# Fitting a minibinder to a bacterial EthD domain-containing protein

An exposed β-strand edge poses two chemical problems at once. Its backbone needs hydrogen-bond partners in the right register, while the greasy and charged side chains around it each need suitable neighbors. Our target, a bacterial EthD domain-containing protein, presents such an edge beside a helical surface. A 76-residue minibinder meets it with a strand and a helix.

Target sequence: MLGSKPYLLVRASLDPSVMEDFQRWYGEIHLPHMMDIPGIVRAYRTDWTRGGTNWAAFYEFDNEESIQEALASPQARVARLDWERWLPHVSELTVEVYASLSPLPTYHHWN

Starting binder: DYFDRIDPEYTVYSSTEIIDARDIDIWDILLDGYKEAKRIIKDSGLNLDYIVSVTYDSKKGIAILRSLIFIPKELQ

Predicted complex (target, then binder):
Amino acid sequence: MLGSKPYLLVRASLDPSVMEDFQRWYGEIHLPHMMDIPGIVRAYRTDWTRGGTNWAAFYEFDNEESIQEALASPQARVARLDWERWLPHVSELTVEVYASLSPLPTYHHWN
Amino acid sequence: DYFDRIDPEYTVYSSTEIIDARDIDIWDILLDGYKEAKRIIKDSGLNLDYIVSVTYDSKKGIAILRSLIFIPKELQ
């Protein structure tokens, strides 16, 4: 996970009553919007939970140089606005950039 | 928590900022934090790993911006 490509991690605490609708919407609407973002090259989601969150998605950037272009793109704005309909059902939303500038991946990985 | 169990092979430099996010797009907060972390790393002259995190608390209308920069002890 850490050390090869930079990635964006989105974690959310969603009301369980909307999770099924959210996941369907995610696959049909949001994921295509995320994949339109320049520099995003792979995406996956999980039902993994940590620290009270119950949903997460990972997005790999092509490289470190593409992160700023991706985050500032009009496509990222579209993808950000996608979340507005769900915010009433979200108690916590965390977005994180994990970026590696080091060629030494063993410094920032855990098995 | 991952951060509370920092690998002893790293020194971690961190910052935390609490931001009123009632009228601010957290996406912009993330981008600004990312740019600041890159500036700090560039000024150091080192190739370092980093994490920039924004947590939005919808009840309080605040965002917590955290930046962590990892410096391997073998490079110090």
């Amino acid at each position: 996970m850490l050390g090869s490509k930079p990635y964006l991690l989105v974690r959310a605490s969603l009301d369980p009553s909307v999770m099924e609708d959210f996941q369907r919407w995610y696959g049909e609407i949001h994921l295509p919007h995320m994949m339109d973002i320049p520099g995003i090259v792979r995406a996956y989601r999980t039902d993994w939970t940590r620290g009270g969150t119950n949903w997460a998605a990972f997005y790999e950037f092509d490289n470190e140089e593409s992160i700023q272009e991706a985050l500032a793109s009009p496509q990222a704005r579209v993808a950000r606005l996608d979340w507005e309909r769900w915010l009433p059902h979200v108690s916590e939303l965390t977005v994180e950039v994990y970026a590696s500038l080091s060629p030494l991946p063993t410094y920032h990985h855990w098995n | 928590d991952y951060f509370d169990r920092i690998d002893p092979e790293y020194t971690v430099y961190s910052s935390t900022e609490i931001i009123d996010a009632r009228d601010i797009d957290i996406w912009d907060i993330l981008l600004d934090g990312y740019k600041e972390a890159k500036r700090i790393i560039k000024d150091s002259g080192l190739n370092l790993d980093y994490i920039v995190s924004v947590t939005y608390d919808s009840k309080k209308g605040i965002a917590i911006l955290r930046s962590l920069i990892f410096i391997p002890k073998e490079l110090q």

All structures and binding effects here are computed rather than measured.

Initially, the binder's second strand pairs with the target backbone from L93 to A99, and its helix covers target L71, V95 and V97. Each variant is built on and compared with the reference, meaning the best design so far. Swaps carry forward only when a variant becomes the new reference.

## D7Q

D7Q is predicted to leave binding about the same. The loop aspartate has no stable target partner, and glutamine only grazes target L104. Binder D28 gains a salt bridge to target R80, but the starting design remains the reference.

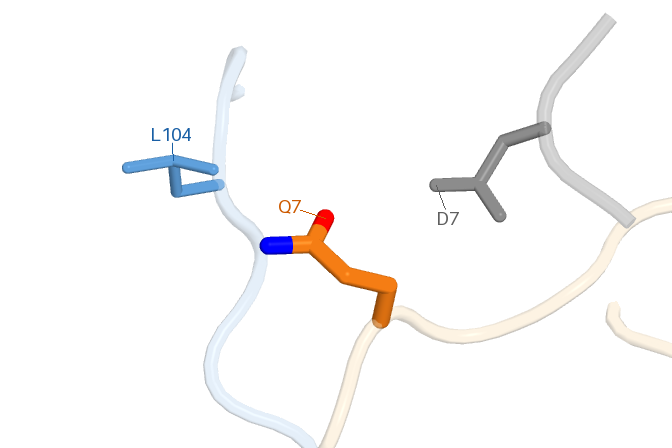
D7Q near target L104, with the old binder overlaid on the new pose: old side chain gray, new one orange, target residues blue. The close-ups each come from a single predicted structure, whose polar contacts are dashed; the discussion ignores those that don't recur across predictions.

## S58M

The S58M swap is computed to be neutral. Serine, in the loop after the pairing strand, hydrogen-bonds to the backbone of target V90 and S91. Methionine instead rests against target L87, V90, S91 and L93, so the added packing may just repay the lost hydrogen bonds.

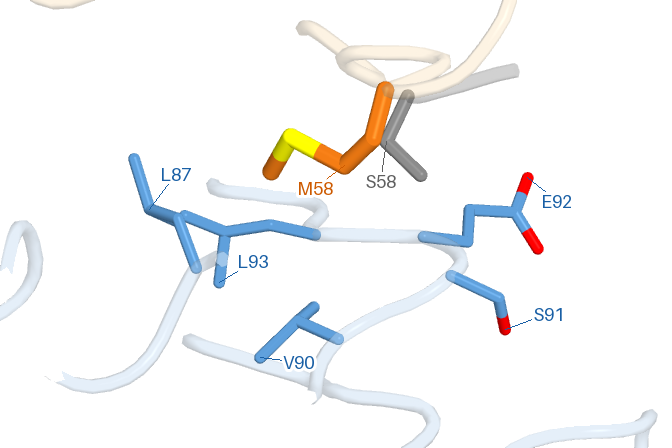
S58M beside target L87, V90, S91 and L93.

## D7P+S53R

Together, D7P+S53R are predicted to bind better. Binder position 7 still has no lasting target contact. On the pairing strand, serine's hydrogen bond to target E96 becomes an arginine salt bridge, and the longer side chain reaches target T94, though it also nears the like-charged target R11.

The pose shifts, bringing binder V54 against target V95 and taking binder Y34 off target V97. The salt bridge is a plausible contributor, but neither swap is tested alone. Both enter the new reference.

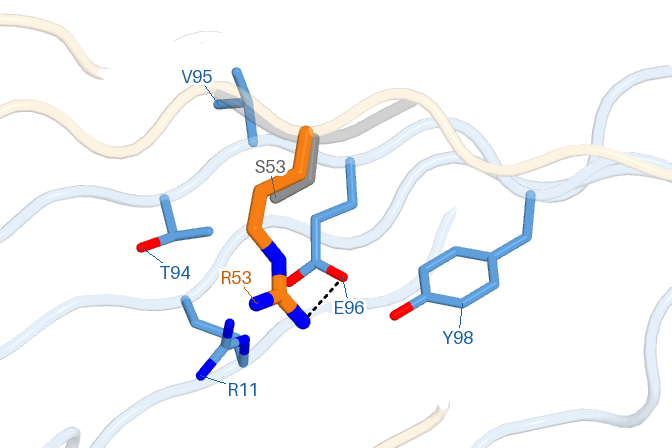
S53R among target R11, T94, E96 and Y98.

## R5G+D57R

R5G+D57R underperforms in silico. Neither residue at binder position 5 holds a steady contact here. At the end of the pairing strand, D57 only skims target S91, whereas arginine forms a salt bridge with target E92.

However, the binder moves, and its Y50 and V54 lose their packing against target E64 and V95, respectively. Those losses, or a loop loosened by glycine, may outweigh the new charge pair.

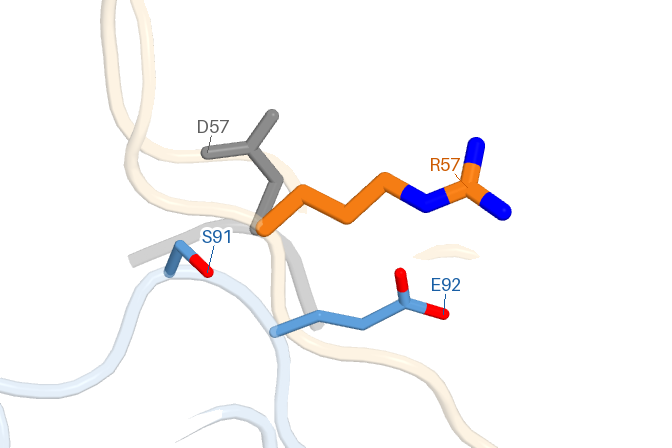
D57R next to target S91 and E92.

## L30Y

With L30Y, the design is predicted to bind far worse. This helix leucine nestles among target L71, V95 and V97. Tyrosine keeps those neighbors and adds a hydrogen bond to the backbone of target V97.

The losses appear along the binder's strand: Y50 gives up its backbone bond to target A99 and its packing with target E64, while V54 loses packing with target V95. The bulkier ring probably crowds the space that lets helix and strand settle together.

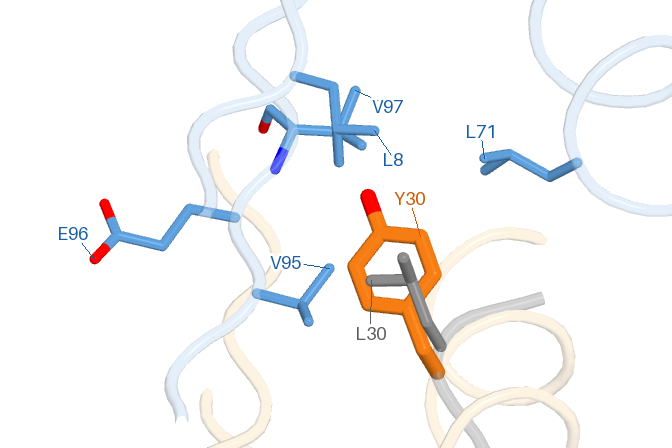
L30Y with target L8, L71, V95 and V97.

## Y50L

Y50L makes little difference to predicted binding. Leucine gives up the tyrosine's hydrogen bond to target E64 and its packing against target E64 and A99, but keeps the backbone bond to A99. That pairing may matter more than the ring, although new contacts elsewhere, including binder Y34 with target V97, could compensate.

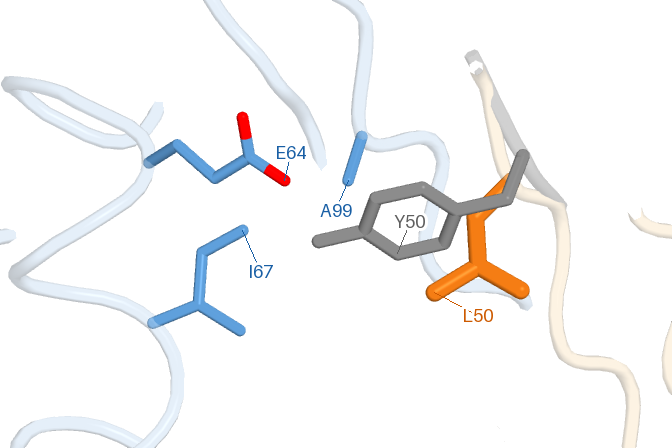
Y50L near target E64, I67 and A99.

## Y34V

Y34V is computed to be favorable and joins the reference. The helix tyrosine lies against target I67 and Q68, while valine contacts target V97 on the edge strand. A compact hydrophobic group seems to suit this junction of helix and sheet better than a long aromatic one.

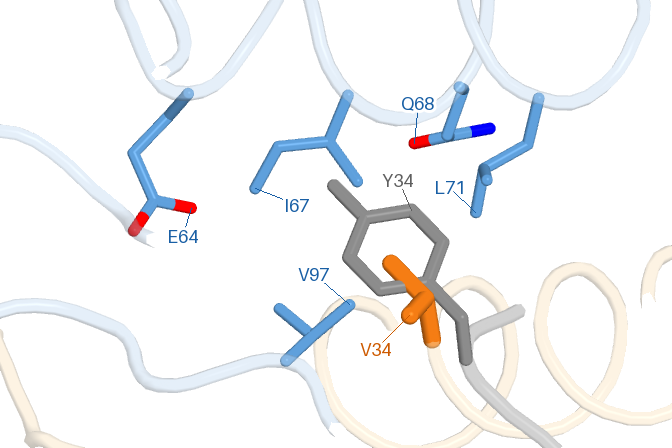
Y34V amid target I67, Q68, L71 and V97.

## Y2F+R5D

The Y2F+R5D variant roughly matches the reference in silico. Near the binder's N-terminus, phenylalanine retains tyrosine's contact with target Y98 and adds target P105. Binder R5 touches target W110 in the current reference, and aspartate does not. These changes may cancel, or both may matter little.

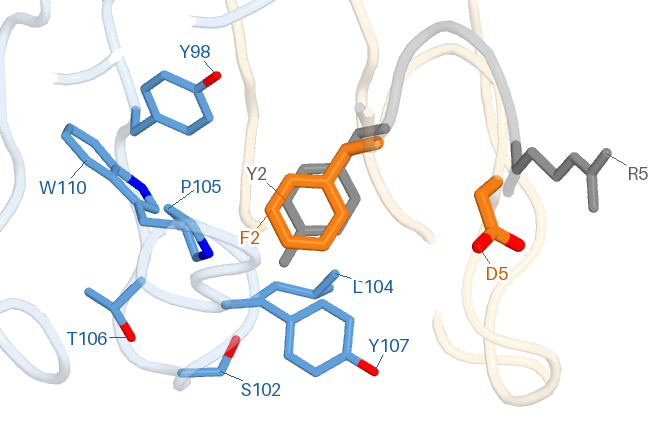
Y2F+R5D with target Y98, P105 and W110.

## Y2Q

Predicted binding holds steady with Y2Q. The aromatic contact with target Y98 disappears, and glutamine leans on target W110 instead. This end of the binder apparently can change partners at little cost.

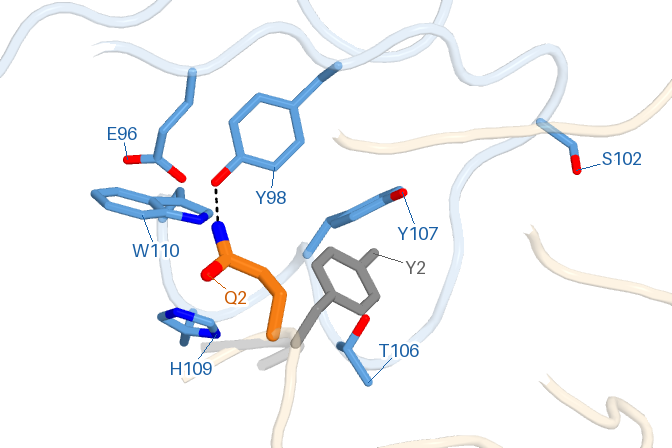
Y2Q near target Y98, Y107 and W110.

## D1F

D1F has no appreciable computed effect. The terminal aspartate just brushes target Y107, while phenylalanine settles against target P105, and binder S58 gains a hydrogen bond to the backbone of target S91. A hydrophobic contact may be worth little on a potentially mobile chain end.

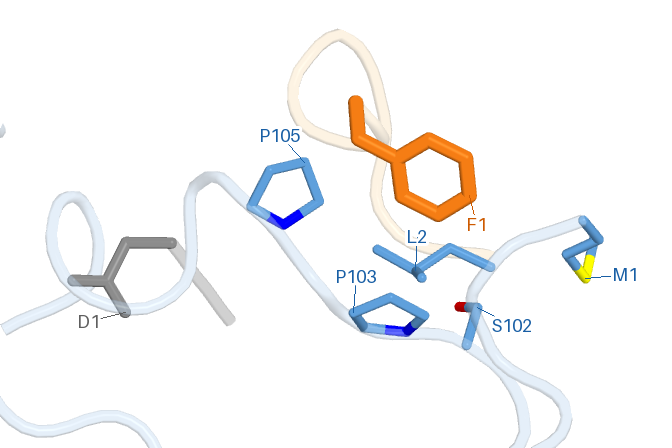
D1F near target S102, P103 and P105, with the old binder overlaid on the new pose.

## L31Q

L31Q is predicted to bind about as well as the reference. Glutamine preserves the helix leucine's contacts with target L71 and A72, though both it and binder K35 part from target Q68. Its methylene groups may supply enough of the packing that leucine provides.

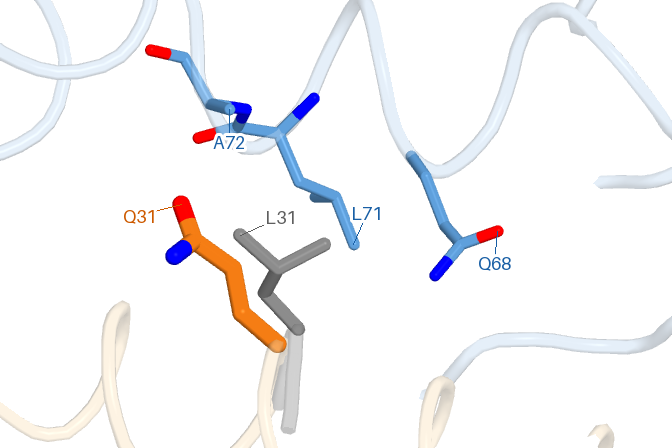
L31Q facing target Q68, L71 and A72.

## R5H+W27D

R5H+W27D comes out even in silico. Histidine drops the contact with target W110. On the binder helix, tryptophan spans target L8, L71, R80 and V95, and aspartate retains only R80. Binder I26 and V54 lose packing too.

Meanwhile, binder D25 and D28 form salt bridges with target R77. An acidic cluster facing the target's arginines may offset the lost hydrophobic surface.

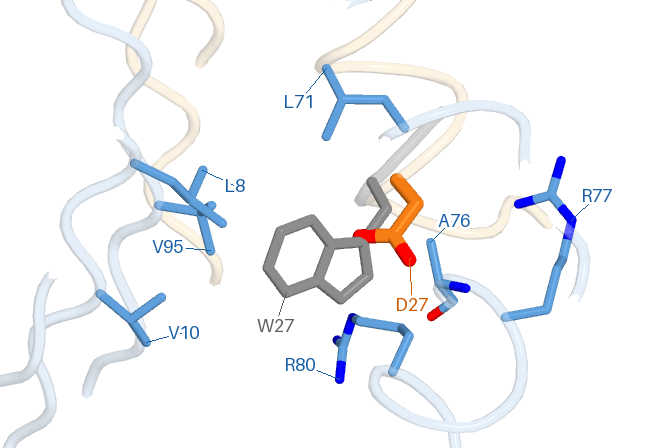
W27D with target L8, L71, R77, R80 and V95.

## V52I+V54H

The double swap V52I+V54H is computed to be unfavorable. The two strand positions keep their backbone bonds to target V97 and V95, respectively. Histidine, however, loses valine's packing against target V95, and binder I26 comes away from target L93. A polar ring may fit poorly in this greasy seam, but this variant alone cannot separate the swaps.

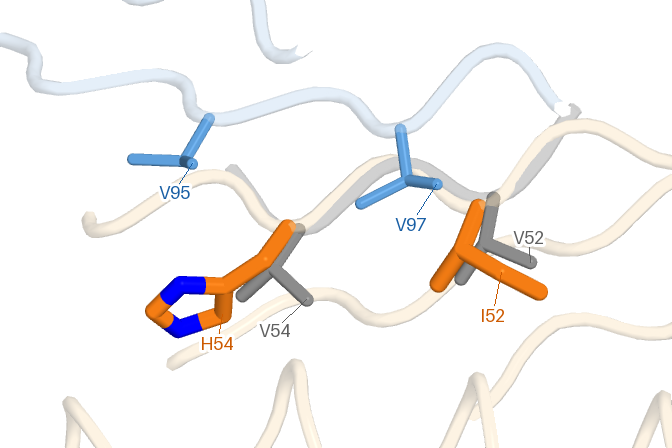
V52I+V54H opposite target V95 and V97.

## S58P

S58P outperforms the reference in silico and is carried forward. By this stage, serine hydrogen-bonds to the backbone of target L87 and V90. Proline trades those bonds for packing against target L87, V90 and S91.

Methionine reaches the same residues on the starting design without a predicted gain, so hydrophobic contact seems an incomplete explanation. Proline may also hold the loop in a suitable shape.

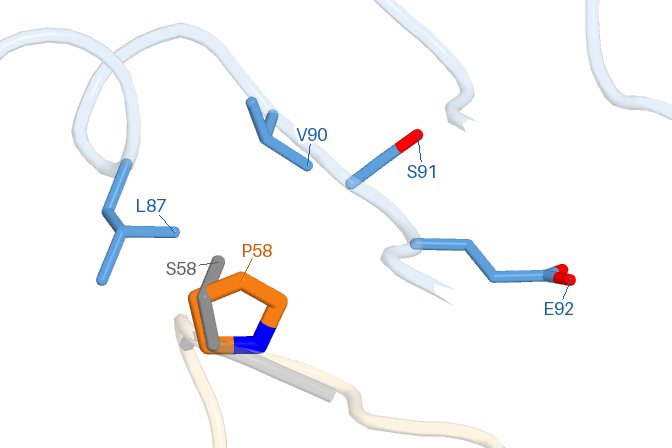
S58P beside target L87, V90 and S91.

## K38Q+Y56F

K38Q+Y56F leaves predicted binding essentially unchanged. On the helix, glutamine loses lysine's salt bridge to target E64 but still hydrogen-bonds to target Q68. On the strand, phenylalanine keeps the backbone bond to target L93 and adds packing there. Either the salt bridge is dispensable or the gains mask its loss.

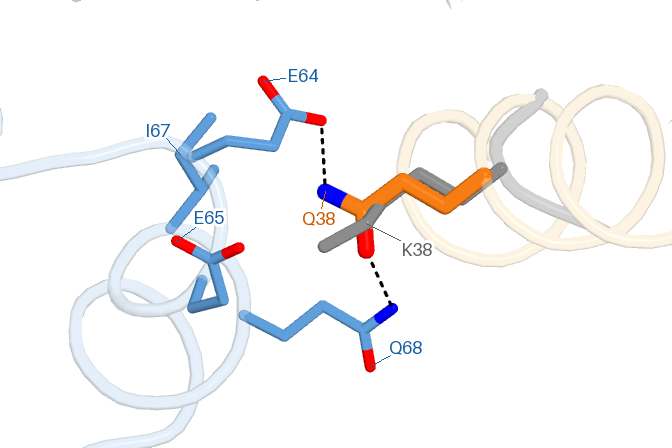
K38Q near target E64 and Q68.

## D49E

D49E is neutral in silico. The loop aspartate sits against target L101 and S102 and hydrogen-bonds to the latter's backbone. The longer glutamate makes only glancing contact with target A99, S100 and L101. A new salt bridge from binder D1 to target R50 may balance the looser fit.

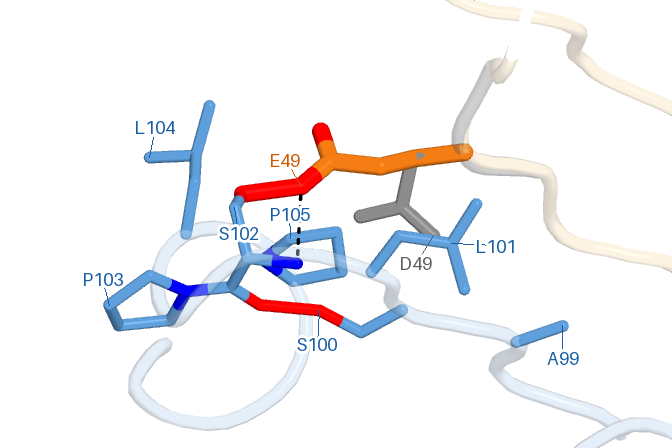
D49E alongside target A99, S100, L101 and S102.

## V52I

On its own, V52I is predicted to bind much like the reference. The backbone bond to target V97 persists, and added contacts elsewhere, such as binder V34 with target I67, bring no clear benefit. This points to V54H as the likely liability in the earlier pair, although the reference has since changed at position 58.

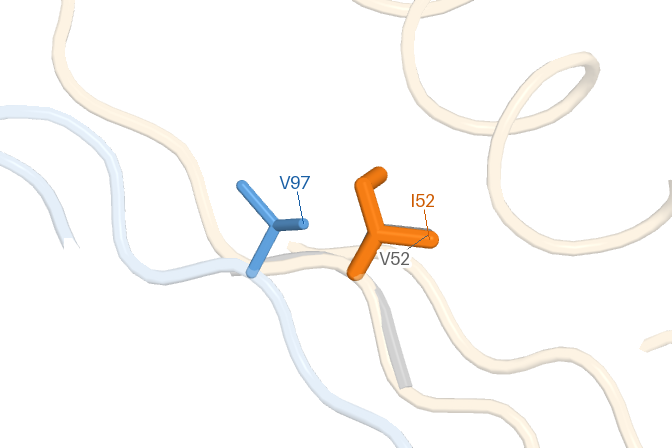
V52I across from target V97.

## W27D+K59F

W27D+K59F produces no clear change in computed binding. Aspartate gives up tryptophan's contacts with target L8 and V95 and forms a salt bridge with target R80. In the loop, phenylalanine reaches target P88, V90 and S91, where lysine has no steady partner. Either gain could compensate for the missing tryptophan.

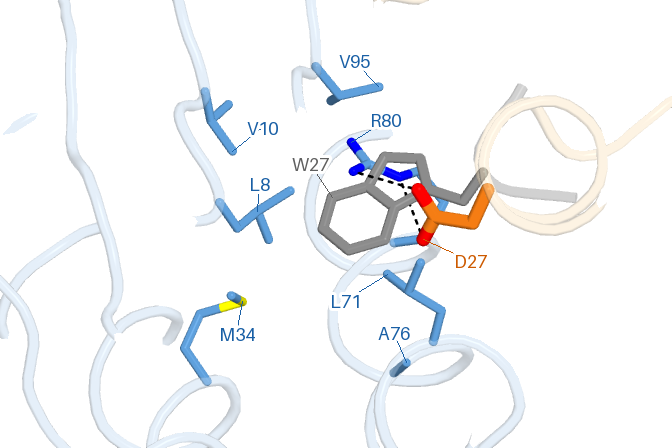
W27D among target L8, L71, R80 and V95.

## L31I

L31I performs on a par with the reference in silico. Of leucine's contacts with target Q68, L71 and A72, the β-branched isoleucine keeps only L71. Binder L30 also loses target L71, while binder V34 replaces K35 against target Q68. The contacts do not explain why this thinner packing is tolerated.

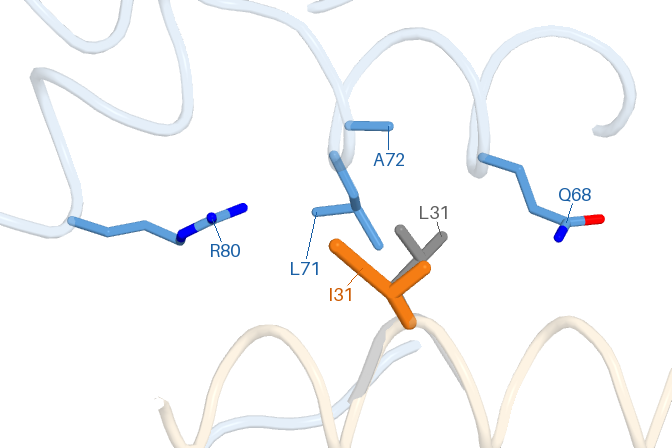
L31I with target Q68, L71 and A72.

## The design with D7P+Y34V+S53R+S58P

The best design in the series carries D7P+Y34V+S53R+S58P. It is predicted to bind far better than the start, and its interface is modelled with confidence.

Final binder: DYFDRIPPEYTVYSSTEIIDARDIDIWDILLDGVKEAKRIIKDSGLNLDYIVRVTYDPKKGIAILRSLIFIPKELQ

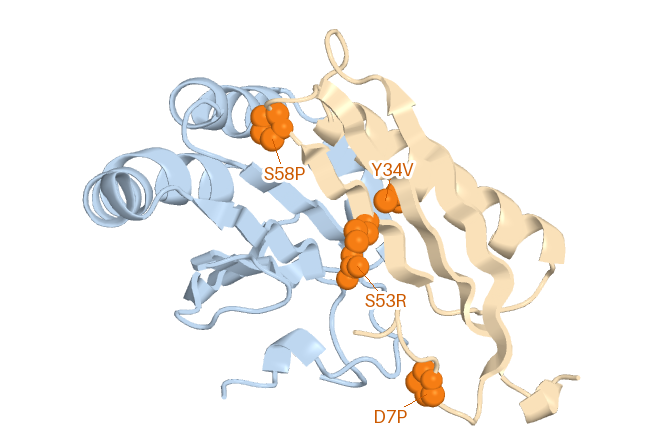
The whole final complex, with the target pale blue, the binder pale orange and side chains that differ from the start as orange spheres.

## What this target wants from a binder

The predictions favor a paired strand with a closely fitted hydrophobic seam beside it. Binder Y50, V52, V54 and Y56 make backbone bonds to target A99, V97, V95 and L93, respectively. Modest aliphatic side chains suit the seam: leucine at binder position 30 and valine at 34 and 54. Tyrosine at 30 is the clearest thing to avoid, and tyrosine at 34 and probably histidine at 54 are also disfavored.

Around that core, the predictions favor proline at binder position 58, against target L87, V90 and S91. They also favor arginine at 53, facing target E96, though only tested together with D7P. An added salt bridge is no guarantee, as R5G+D57R gains one while disturbing the strand's packing.

The binder's N-terminus and positions 31, 49, 50 and 52 accept the swaps tried, apart from that R5G pair and the pair containing V54H. Near target R80, acidic binder D25 and D28 flank W27, which can give way to aspartate in both pairings tested. Above all, the predictions favor side chains that leave strand and helix seated together.